Designing an antibody against a bacteriocin immunity protein

How does a binder grip a surface that mixes positive charge with greasy side chains and exposed backbone? This site, on a bacteriocin immunity protein from Companilactobacillus, sets a helix rich in arginine and lysine beside loops bearing aromatic residues and glycines. Burying any of its polar groups means replacing the water they lose.

Target sequence (possibly one domain of the protein): MKYNKETADKILKLTNECLDDPEISSDEKLNSLLGELNQKVKYQKRFKNSTGLRKQVGKYVRKHGFQMPQKLSDLLEALSEANANSGSKRNWLSGFQN

Starting antibody variable domains: VH: QVQLQESGPGLVKPSETLSLTCTVSGGSSITVRSLWGWIRQPPGKGLEWIGSIDFSVLTLYNPSLKSRVTISVDTSKNQFSLKMNSMTAADTAVYYCARILATRRENSPQQSDLLFAYWGQGTLVTVSS VL: QSALTQPPSVSGAPGQRVAISCTGSSANIGLRSSVHWYQQLPRTAPKLLIYGNSKRPSGVPDRFSGSQSGTSASLVITGLQPEDEADYFCQSFDRNRDVFVFGTGTKVTVL

Modelled complex:
């Protein structure tokens, strides 16, 4: 199910903020997934690889002293909300963290 | 305030697989800086970290146990689980689940401190022949 | 084998001062890793007592204090009270191996 305009715009804004961040975008695999996210949301209004993106963010956090950038946290939270609203049962962040 | 509770069998036969579950309840401290861990303590002895799982479902394992340990999460039930294969008498211990926090360090702000902030009550697992 | 080293036991009379050492290596104590301390009362789970070498969580009395120097850390209890009789564990994170390391544990006895 496609994201509505408000949801898609929010995700695109947060994705572009991450892509514009030199430290975040310097990670080649993370930058590639963020680019895919941007393209899929912009042209298809949905993104199916939230699990893959989340794993790469986790790897990034481990390499950077277990520090989570707020921009990445905000993006992942927006994707989790968007996928729950589209009827997805992939609300693992909420269930895992109470 | 976060509450954790271990559940599972208290008795495991040698060579079988231990399966424990930690149910997380209480507070709504949603943070991407949290990890969730398993720790064990043989009776009368010290604490041994088994492994942990983070928000991205990536795991860290104690290298001495890694070949026989799996940690997983069930988001629909607010639970994370431990499986440990090939149990022996040496694995008899109290098993704890815990919430791990990543906090900023003042003197080295590029590195977080990793600490066990909240613990379950523990569950005794006995491996008997 | 990668445990932080603590004395097996220390003791003191009520009102006295006791200190518990925690010795590691440059990989797990020092500029890259802080030491955290846990109190384990008999038949209970450990509870966070000190974190970041010296910080006290809310509810921990100020008679508990921590410090770090070189590759060692210390927990000091002043004004020792009967309810302080417990096992105490230090813990750090080994930055080279990405593993959690606990100390060997110290039993505090109040005489």
């Amino acid at each position: 199910m496609k994201y509505n305009k408000e949801t898609a715009d929010k995700i695109l804004k947060l994705t572009n903020e991450c892509l514009d961040d030199p430290e975040i975008s310097s990670d080649e695999k993370l930058n590639s997934l963020l680019g895919e996210l941007n393209q899929k949301v912009k042209y298809q209004k949905r993104f199916k690889n939230s699990t893959g993106l989340r794993k790469q963010v986790g790897k990034y956090v481990r390499k950077h002293g277990f520090q989570m950038p707020q921009k990445l946290s905000d993006l992942l939270e927006a994707l989790s909300e968007a996928n729950a609203n589209s009827g997805s049962k992939r609300n693992w962040l909420s269930g895992f963290q109470n | 305030q976060v509450q954790l509770q271990e559940s599972g069998p208290g008795l495991v036969k040698p060579s079988e697989t231990l399966s424990l579950t930690c149910t997380v309840s209480g507070g709504s401290s949603i943070t991407v800086r949290s990890l969730w861990g398993w720790i064990r303590q043989p009776p009368g002895k010290g604490l041994e970290w088994i492994g942990s799982i983070d928000f991205s479902v990536l795991t860290l394992y104690n290298p001495s146990l890694k070949s026989r340990v799996t940690i997983s999460v069930d988001t629909s039930k607010n639970q994370f689980s431990l499986k440990m294969n090939s149990m022996t008498a040496a694995d008899t211990a109290v098993y704890y689940c815990a919430r791990i926090l990543a906090t900023r360090r003042e003197n080295s702000p590029q590195q977080s401190d990793l600490l066990f902030a909240y613990w379950g009550q523990g569950t005794l697992v006995t491996v008997s022949s | 084998q990668s445990a932080l080293t603590q004395p097996p036991s220390v003791s003191g009379a009520p009102g006295q001062r006791v200190a518990i050492s925690c010795t590691g290596s440059s990989a797990n104590i020092g500029l890259r890793s802080s030491v955290h301390w846990y109190q384990q009362l008999p038949r209970t789970a450990p509870k966070l007592l000190i974190y970041g070498n010296s910080k006290r969580p809310s509810g921990v009395p100020d008679r508990f204090s921590g410090s770090q120097s070189g590759t060692s850390a210390s927990l000091v209890i002043t004004g020792l009270q009967p309810e302080d009789e417990a096992d105490y564990f230090c813990q750090s994170f080994d930055r080279n191996r990405d593993v959690f390391v606990f100390g060997t544990g110290t039993k505090v006895t109040v005489l």

All structures and binding outcomes here are computed estimates, and none has been measured. Numbering runs sequentially along each chain rather than by an antibody scheme. Antibody residues are marked heavy or light. Each variant is made from and compared with the template, the best design so far.

1. Heavy Ser56 in CDR-H2 rests against target Arg54, and light Phe93 in CDR-L3 against target Phe66. What does heavy S56N/light F93V do? Prediction: The variant comes out far behind, with no reliable pose, and the template stays. Valine may be too small to replace an aromatic contact, or asparagine may fit poorly, but the effects cannot be separated.

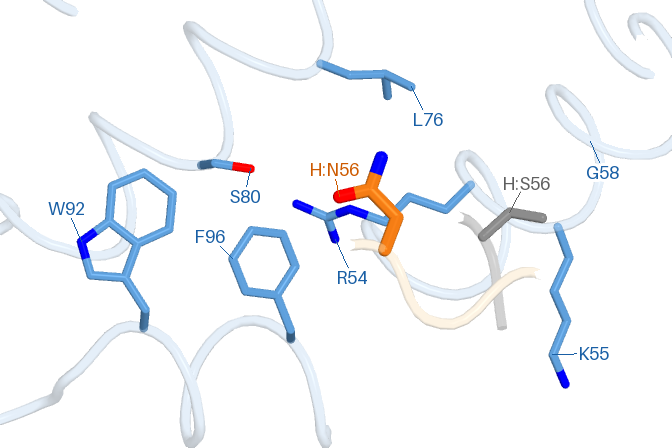
Heavy S56N near target Arg54, Lys55 and Trp92, with the old side chain gray, the new one orange and target residues blue. In every panel, a dashed line is a polar contact in that particular model; the discussion ignores those that don't recur across predictions.

2. Heavy Ala102 in CDR-H3 only grazes target Phe66. How does heavy A102S fare? Prediction: It is predicted to bind worse and is dropped. Its placement is uncertain, so contacts offer no explanation, though the added hydroxyl may lack a partner in nonpolar surroundings.

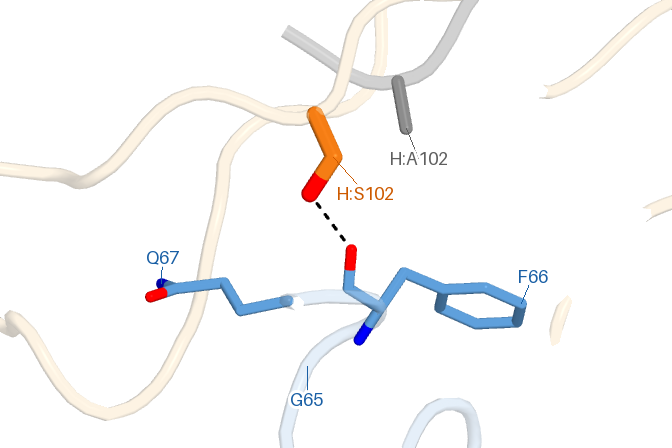
Heavy A102S beside target Gly65, Phe66 and Gln67.

3. Heavy Leu115 in CDR-H3 has no lasting contact with the target. What follows from heavy L115W? Prediction: This variant falls behind and is set aside. No dependable pose emerges, and any effect of the larger ring is probably indirect, perhaps through the loop's shape.

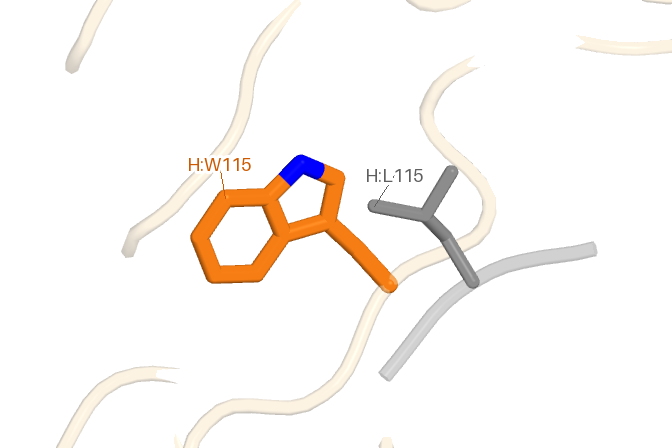
Heavy L115W, with no target residue close enough to draw.

4. Heavy Ile30 and Thr31 in CDR-H1 make no steady target contact, while light Arg95 in CDR-L3 brushes target Gly65 and Phe66. What happens with heavy I30L/heavy T31S/light R95F? Prediction: The variant comes out ahead and becomes the template. Heavy Leu30 lies against target Trp92, and the backbone of heavy Ser31 hydrogen-bonds to target Leu93 and Ser94. Light Phe95 covers target Gly65 and Phe66, and heavy Leu58 gains contact with target Lys55. Added nonpolar burial and backbone pairing plausibly help, though this variant cannot apportion the credit.

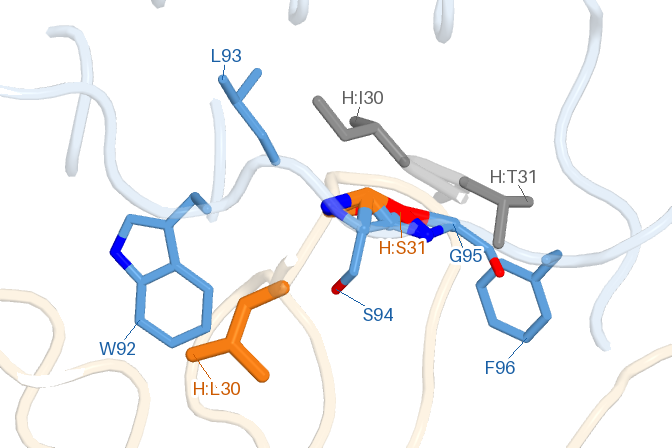
Heavy I30L/T31S near target Trp92, Leu93 and Ser94, with the old binder laid onto the new pose.

5. Heavy Ser31 bonds through its backbone to target Leu93 and Ser94, and heavy Gln110 in CDR-H3 skims target His64, Gly65 and Gln67. What is the effect of heavy S31T/Q110R? Prediction: The two designs come out level, so the template is kept. Heavy Thr31 has no steady contact, heavy Thr75 leaves target Trp92, and heavy Arg110 skims the same residues as before plus target Glu23. The bonds at heavy position 31 may be dispensable, unless the arginine offsets their loss.

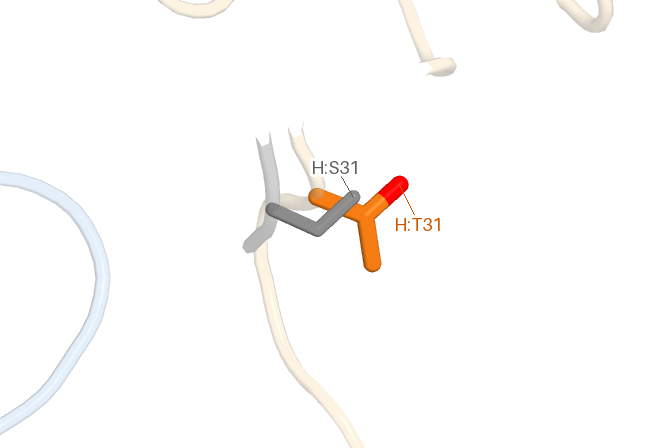
Heavy S31T, with the old binder laid onto the new pose and no target residue near enough to draw.

6. In the template, heavy Ser34 touches target Ser94 and heavy Ala102 touches target Phe96. Heavy Ser112 lies on target Phe66 and hydrogen-bonds to the backbone there and at Gly65. How does heavy S34N/A102P/S112H compare? Prediction: It is predicted to bind far worse, has no trustworthy pose, and is discarded. Proline restricts the backbone, while asparagine and histidine need more room than serine, so any of them could disturb a close fit.

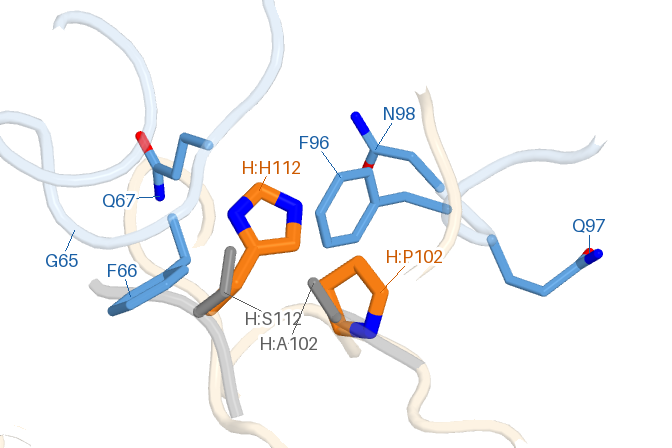
Heavy S112H/A102P near target Gly65, Phe66 and Phe96, with the variant laid onto the earlier pose.

7. Heavy Ser34 sits against target Ser94, and heavy Leu60 in CDR-H2 against target Arg62 and Phe66. What comes of heavy S34R/L60A? Prediction: The template stays far ahead, and the variant cannot be placed with confidence. Arginine may crowd the target's tail, while alanine gives up leucine's packing and offers nothing in exchange. Neither explanation is tested alone.

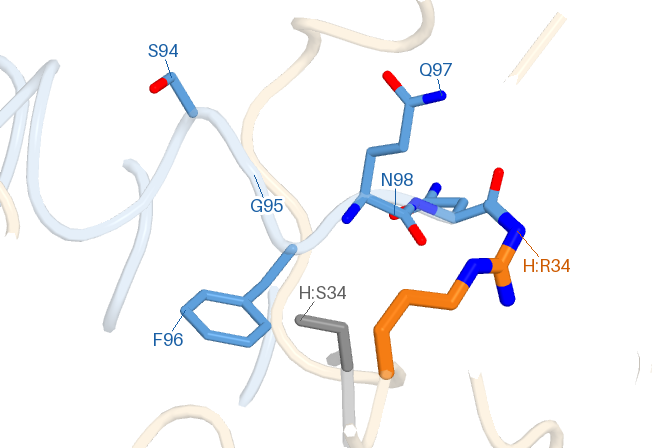
Heavy S34R beside target Ser94, Gly95 and Phe96.

8. Heavy Leu60 contacts target Arg62 and Phe66, whereas heavy Leu115 stays clear of the target. What about heavy L60D/L115W? Prediction: The pair is predicted to bind better, and both mutations enter the template. Heavy Asp60 forms a salt bridge with target Arg62, while heavy Trp115 makes no steady contact. Since heavy L115W alone fell behind on an earlier template, the charge pairing is the likelier source of the gain.

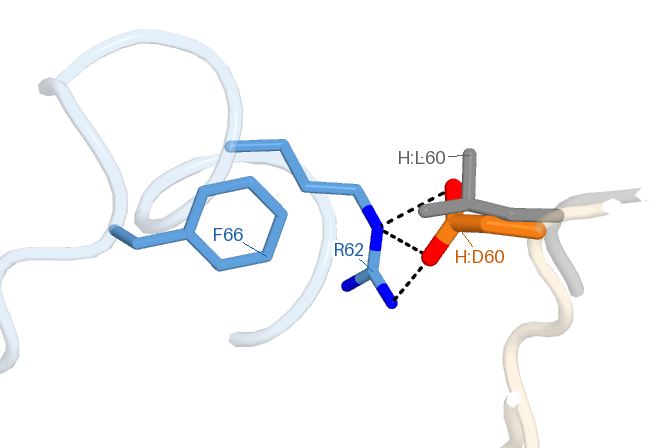
Heavy L60D beside target Arg62 and Phe66.

9. Heavy Leu30 leans on target Trp92, and heavy Ser56 on target Arg54. Where does heavy L30Q/S56D land? Prediction: It comes out behind and is not kept. Heavy Gln30 loses the tryptophan contact, and heavy Asp56 merely grazes target Arg90 instead of pairing with Arg54. The pose shifts, moving heavy Arg33 from target Met68 to Phe66 and breaking the salt bridge from heavy Asp54 to target Arg62. These losses may explain the result, and a basic neighbor evidently does not guarantee an acid a partner.

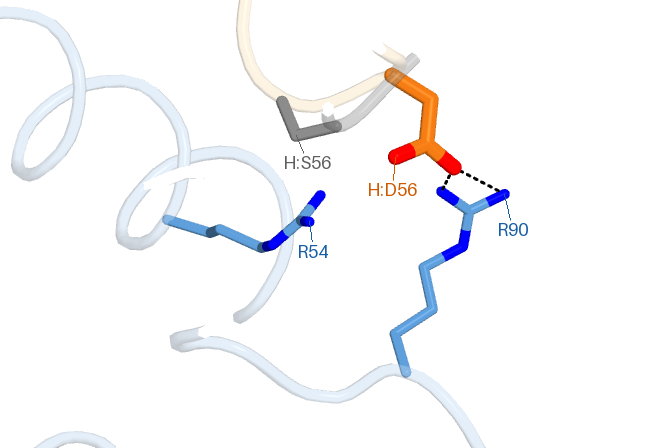
Heavy S56D with target Arg54 and Arg90, the old binder laid onto the new pose.

10. Heavy Ser56 touches target Arg54, and heavy Asp60 pairs with target Arg62. What does heavy S56Y/D60N bring? Prediction: Far worse binding is predicted, with no credible pose, and the template stands. Asparagine keeps aspartate's shape but lacks the charge for a salt bridge, and tyrosine may be too bulky. Either could be responsible.

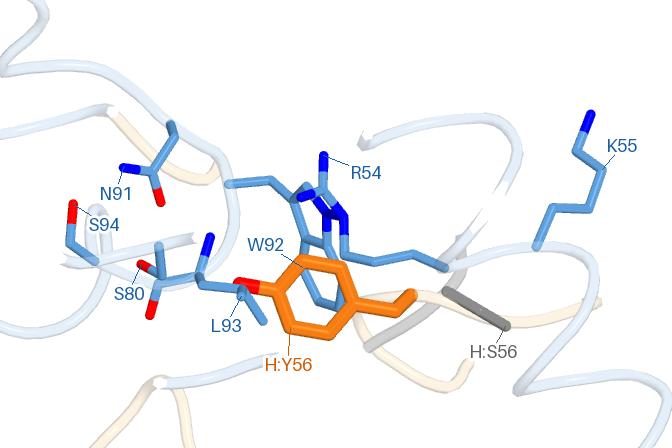
Heavy S56Y near target Arg54, Lys55 and Trp92, with the variant laid onto the earlier pose.

11. Light Phe95 lies over target Gly65. How does light F95L perform? Prediction: It drops far behind, so phenylalanine stays. Light Leu95 makes no steady contact, and a new contact between heavy Leu30 and target Leu93 does not compensate. Glycine leaves its backbone exposed, and a flat ring probably covers it better than a shorter, branched side chain.

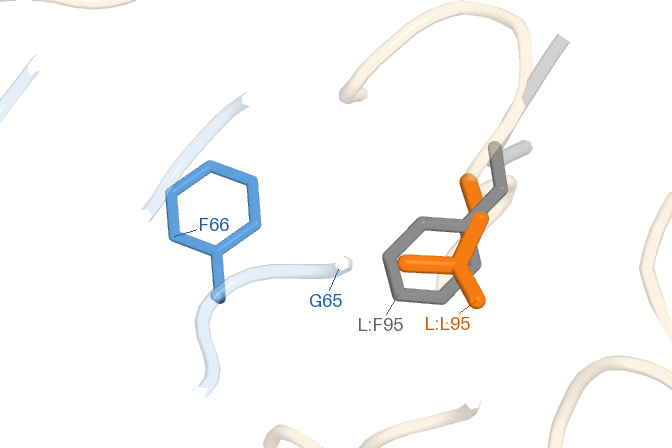
Light F95L near target Gly65 and Phe66.

12. Light Asp98 in CDR-L3 has only glancing contact with target Phe66. What is the result of light D98Q? Prediction: The variant pulls ahead and is the new template. Light Gln98 lightly touches target Arg62 as well as Phe66. Such faint contacts explain little, but a longer, neutral amide may be easier to seat beside an aromatic ring than a carboxylate.

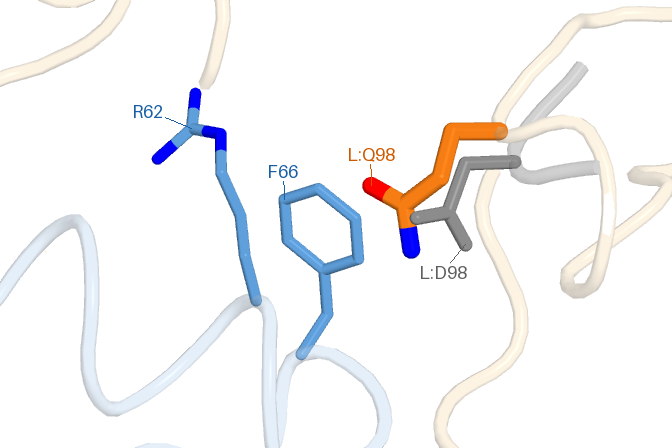
Light D98Q near target Arg62 and Phe66.

13. Heavy Gln111 in CDR-H3 rests on target Gly65 and hydrogen-bonds through its backbone to target Gln67. How does heavy Q111R turn out? Prediction: Better binding is predicted, and the mutation is carried forward. Heavy Arg111 keeps the same contacts, while heavy Pro109 loses its backbone bond to target Gln67. The contacts do not account for the gain.

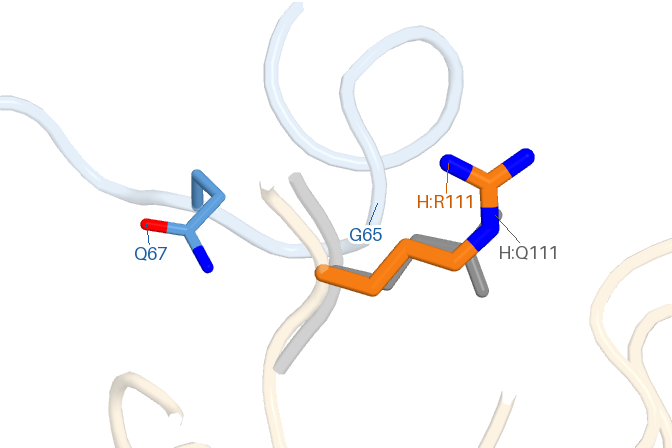
Heavy Q111R beside target Gly65 and Gln67.

14. Heavy Asp60 holds a salt bridge to target Arg62. What happens on restoring the original residue with heavy D60L? Prediction: The variant comes out far behind, and aspartate is retained. Heavy Leu60 again lies against target Arg62 and Phe66. In the shifted pose, the backbones of heavy Leu58 and Thr59 bond to target Arg62, and heavy Arg33 stops packing against target Met68. Because only one residue changes, this is good evidence that charge pairing suits the position better than nonpolar contact.

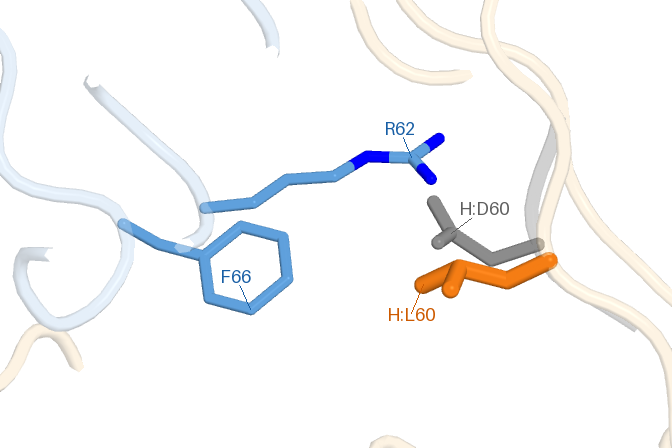
Heavy D60L beside target Arg62 and Phe66.

15. In CDR-H1, heavy Ser29 scarcely reaches target Trp92. Heavy Arg33 lies on target Met68 and hydrogen-bonds to its backbone and to target Gln70 and Ser73. What does heavy S29V/R33G do? Prediction: It is predicted to bind better and takes over as the template. Heavy Val29 has no steady contact, but heavy Gly33 pairs backbone to backbone with target Gly95. The pose shifts: heavy Val32 trades target Met68 for Leu76 and Glu77, and the heavy Leu30 backbone bonds to target Arg54. Heavy Phe55 leaves target Gly58, and heavy Arg111 loses its bond to target Gln67. Removing a long side chain may let the target's tail come closer, although neither mutation is tested alone.

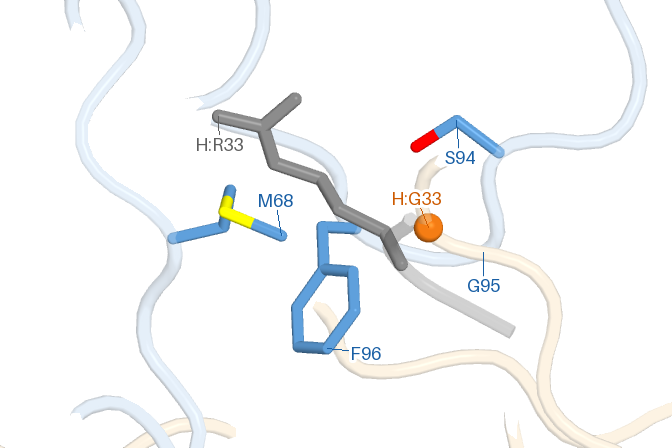
Heavy R33G near target Met68, Gly95 and Phe96, with the old binder laid onto the new pose.

16. Heavy Ser31 now hydrogen-bonds to target Asn91 and touches Leu93, while heavy Ser112 still bonds to the backbone of target Gly65 and Phe66. How does heavy S31L/S112P fare? Prediction: It finishes far behind, leaving the template unchanged. Heavy Leu31 has no steady contact, and heavy Pro112 touches target Gly65 and Phe66 without hydrogen bonds. The pose moves, drawing heavy Phe55 and Ser56 onto target Arg54 while heavy Gly33 and Leu35 lose their hold on the tail. Proline has neither a backbone NH nor a hydroxyl, a plausible cause, but the leucine may contribute too.

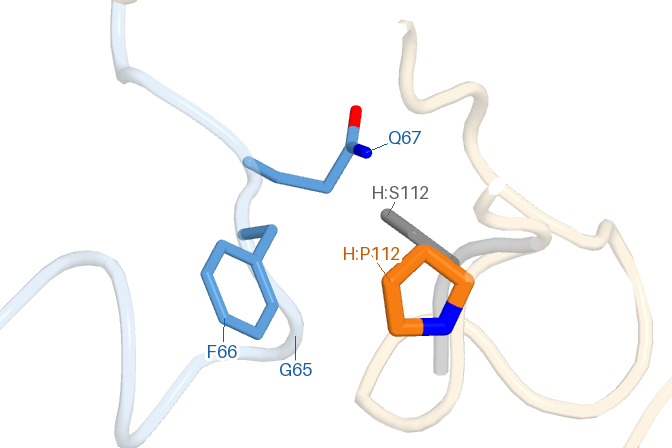
Heavy S112P beside target Gly65, Phe66 and Gln67, with the old binder laid onto the new pose.

The best design overall is variant 15, which carries heavy S29V/I30L/T31S/R33G/L60D/Q111R/L115W and light R95F/D98Q. It is predicted to bind far better than the starting antibody, and its interface is modelled with confidence.

Final sequences: VH: QVQLQESGPGLVKPSETLSLTCTVSGGSVLSVGSLWGWIRQPPGKGLEWIGSIDFSVLTDYNPSLKSRVTISVDTSKNQFSLKMNSMTAADTAVYYCARILATRRENSPQRSDLWFAYWGQGTLVTVSS VL: QSALTQPPSVSGAPGQRVAISCTGSSANIGLRSSVHWYQQLPRTAPKLLIYGNSKRPSGVPDRFSGSQSGTSASLVITGLQPEDEADYFCQSFDFNRQVFVFGTGTKVTVL

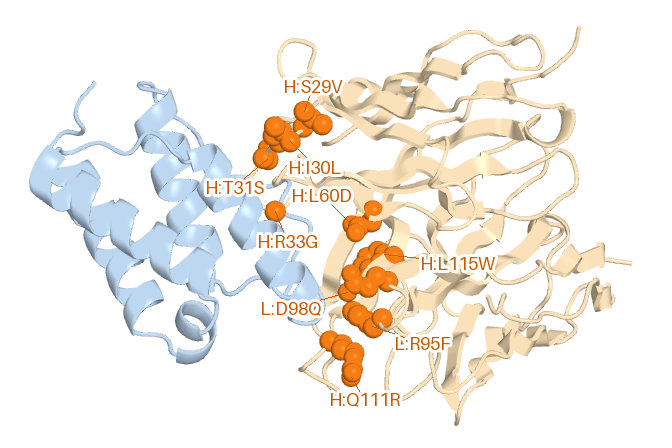
The whole final complex, with the target pale blue, the binder pale orange and side chains that differ from the start as orange spheres.

What does this target want from a binder? On the helix, the predictions favor acids that meet target Arg62, as heavy Asp54 and Asp60 do, flanked by nonpolar packing from heavy Phe55 and Leu58. At target Gly65 and Phe66 they favor aromatic cover from light Phe95 and Phe93, along with a small hydrogen-bonding residue, heavy Ser112. Nearby they prefer arginine at heavy 111, for unclear reasons, and glutamine over aspartate at light 98, where the final model shows a bond to the target Arg62 backbone.

Along the target's tail, from Asn91 to Asn98, the favored design pairs backbones through heavy Gly33, Ala102 and Arg104, while heavy Leu35 and Trp36 pack against target Phe96 and Leu93 respectively.

The predictions argue most directly against leucine at heavy 60 or light 95 and serine at heavy 102. Larger residues at heavy 34, 56 and 112 and prolines at heavy 102 and 112 also look best avoided, although each appears only alongside other mutations.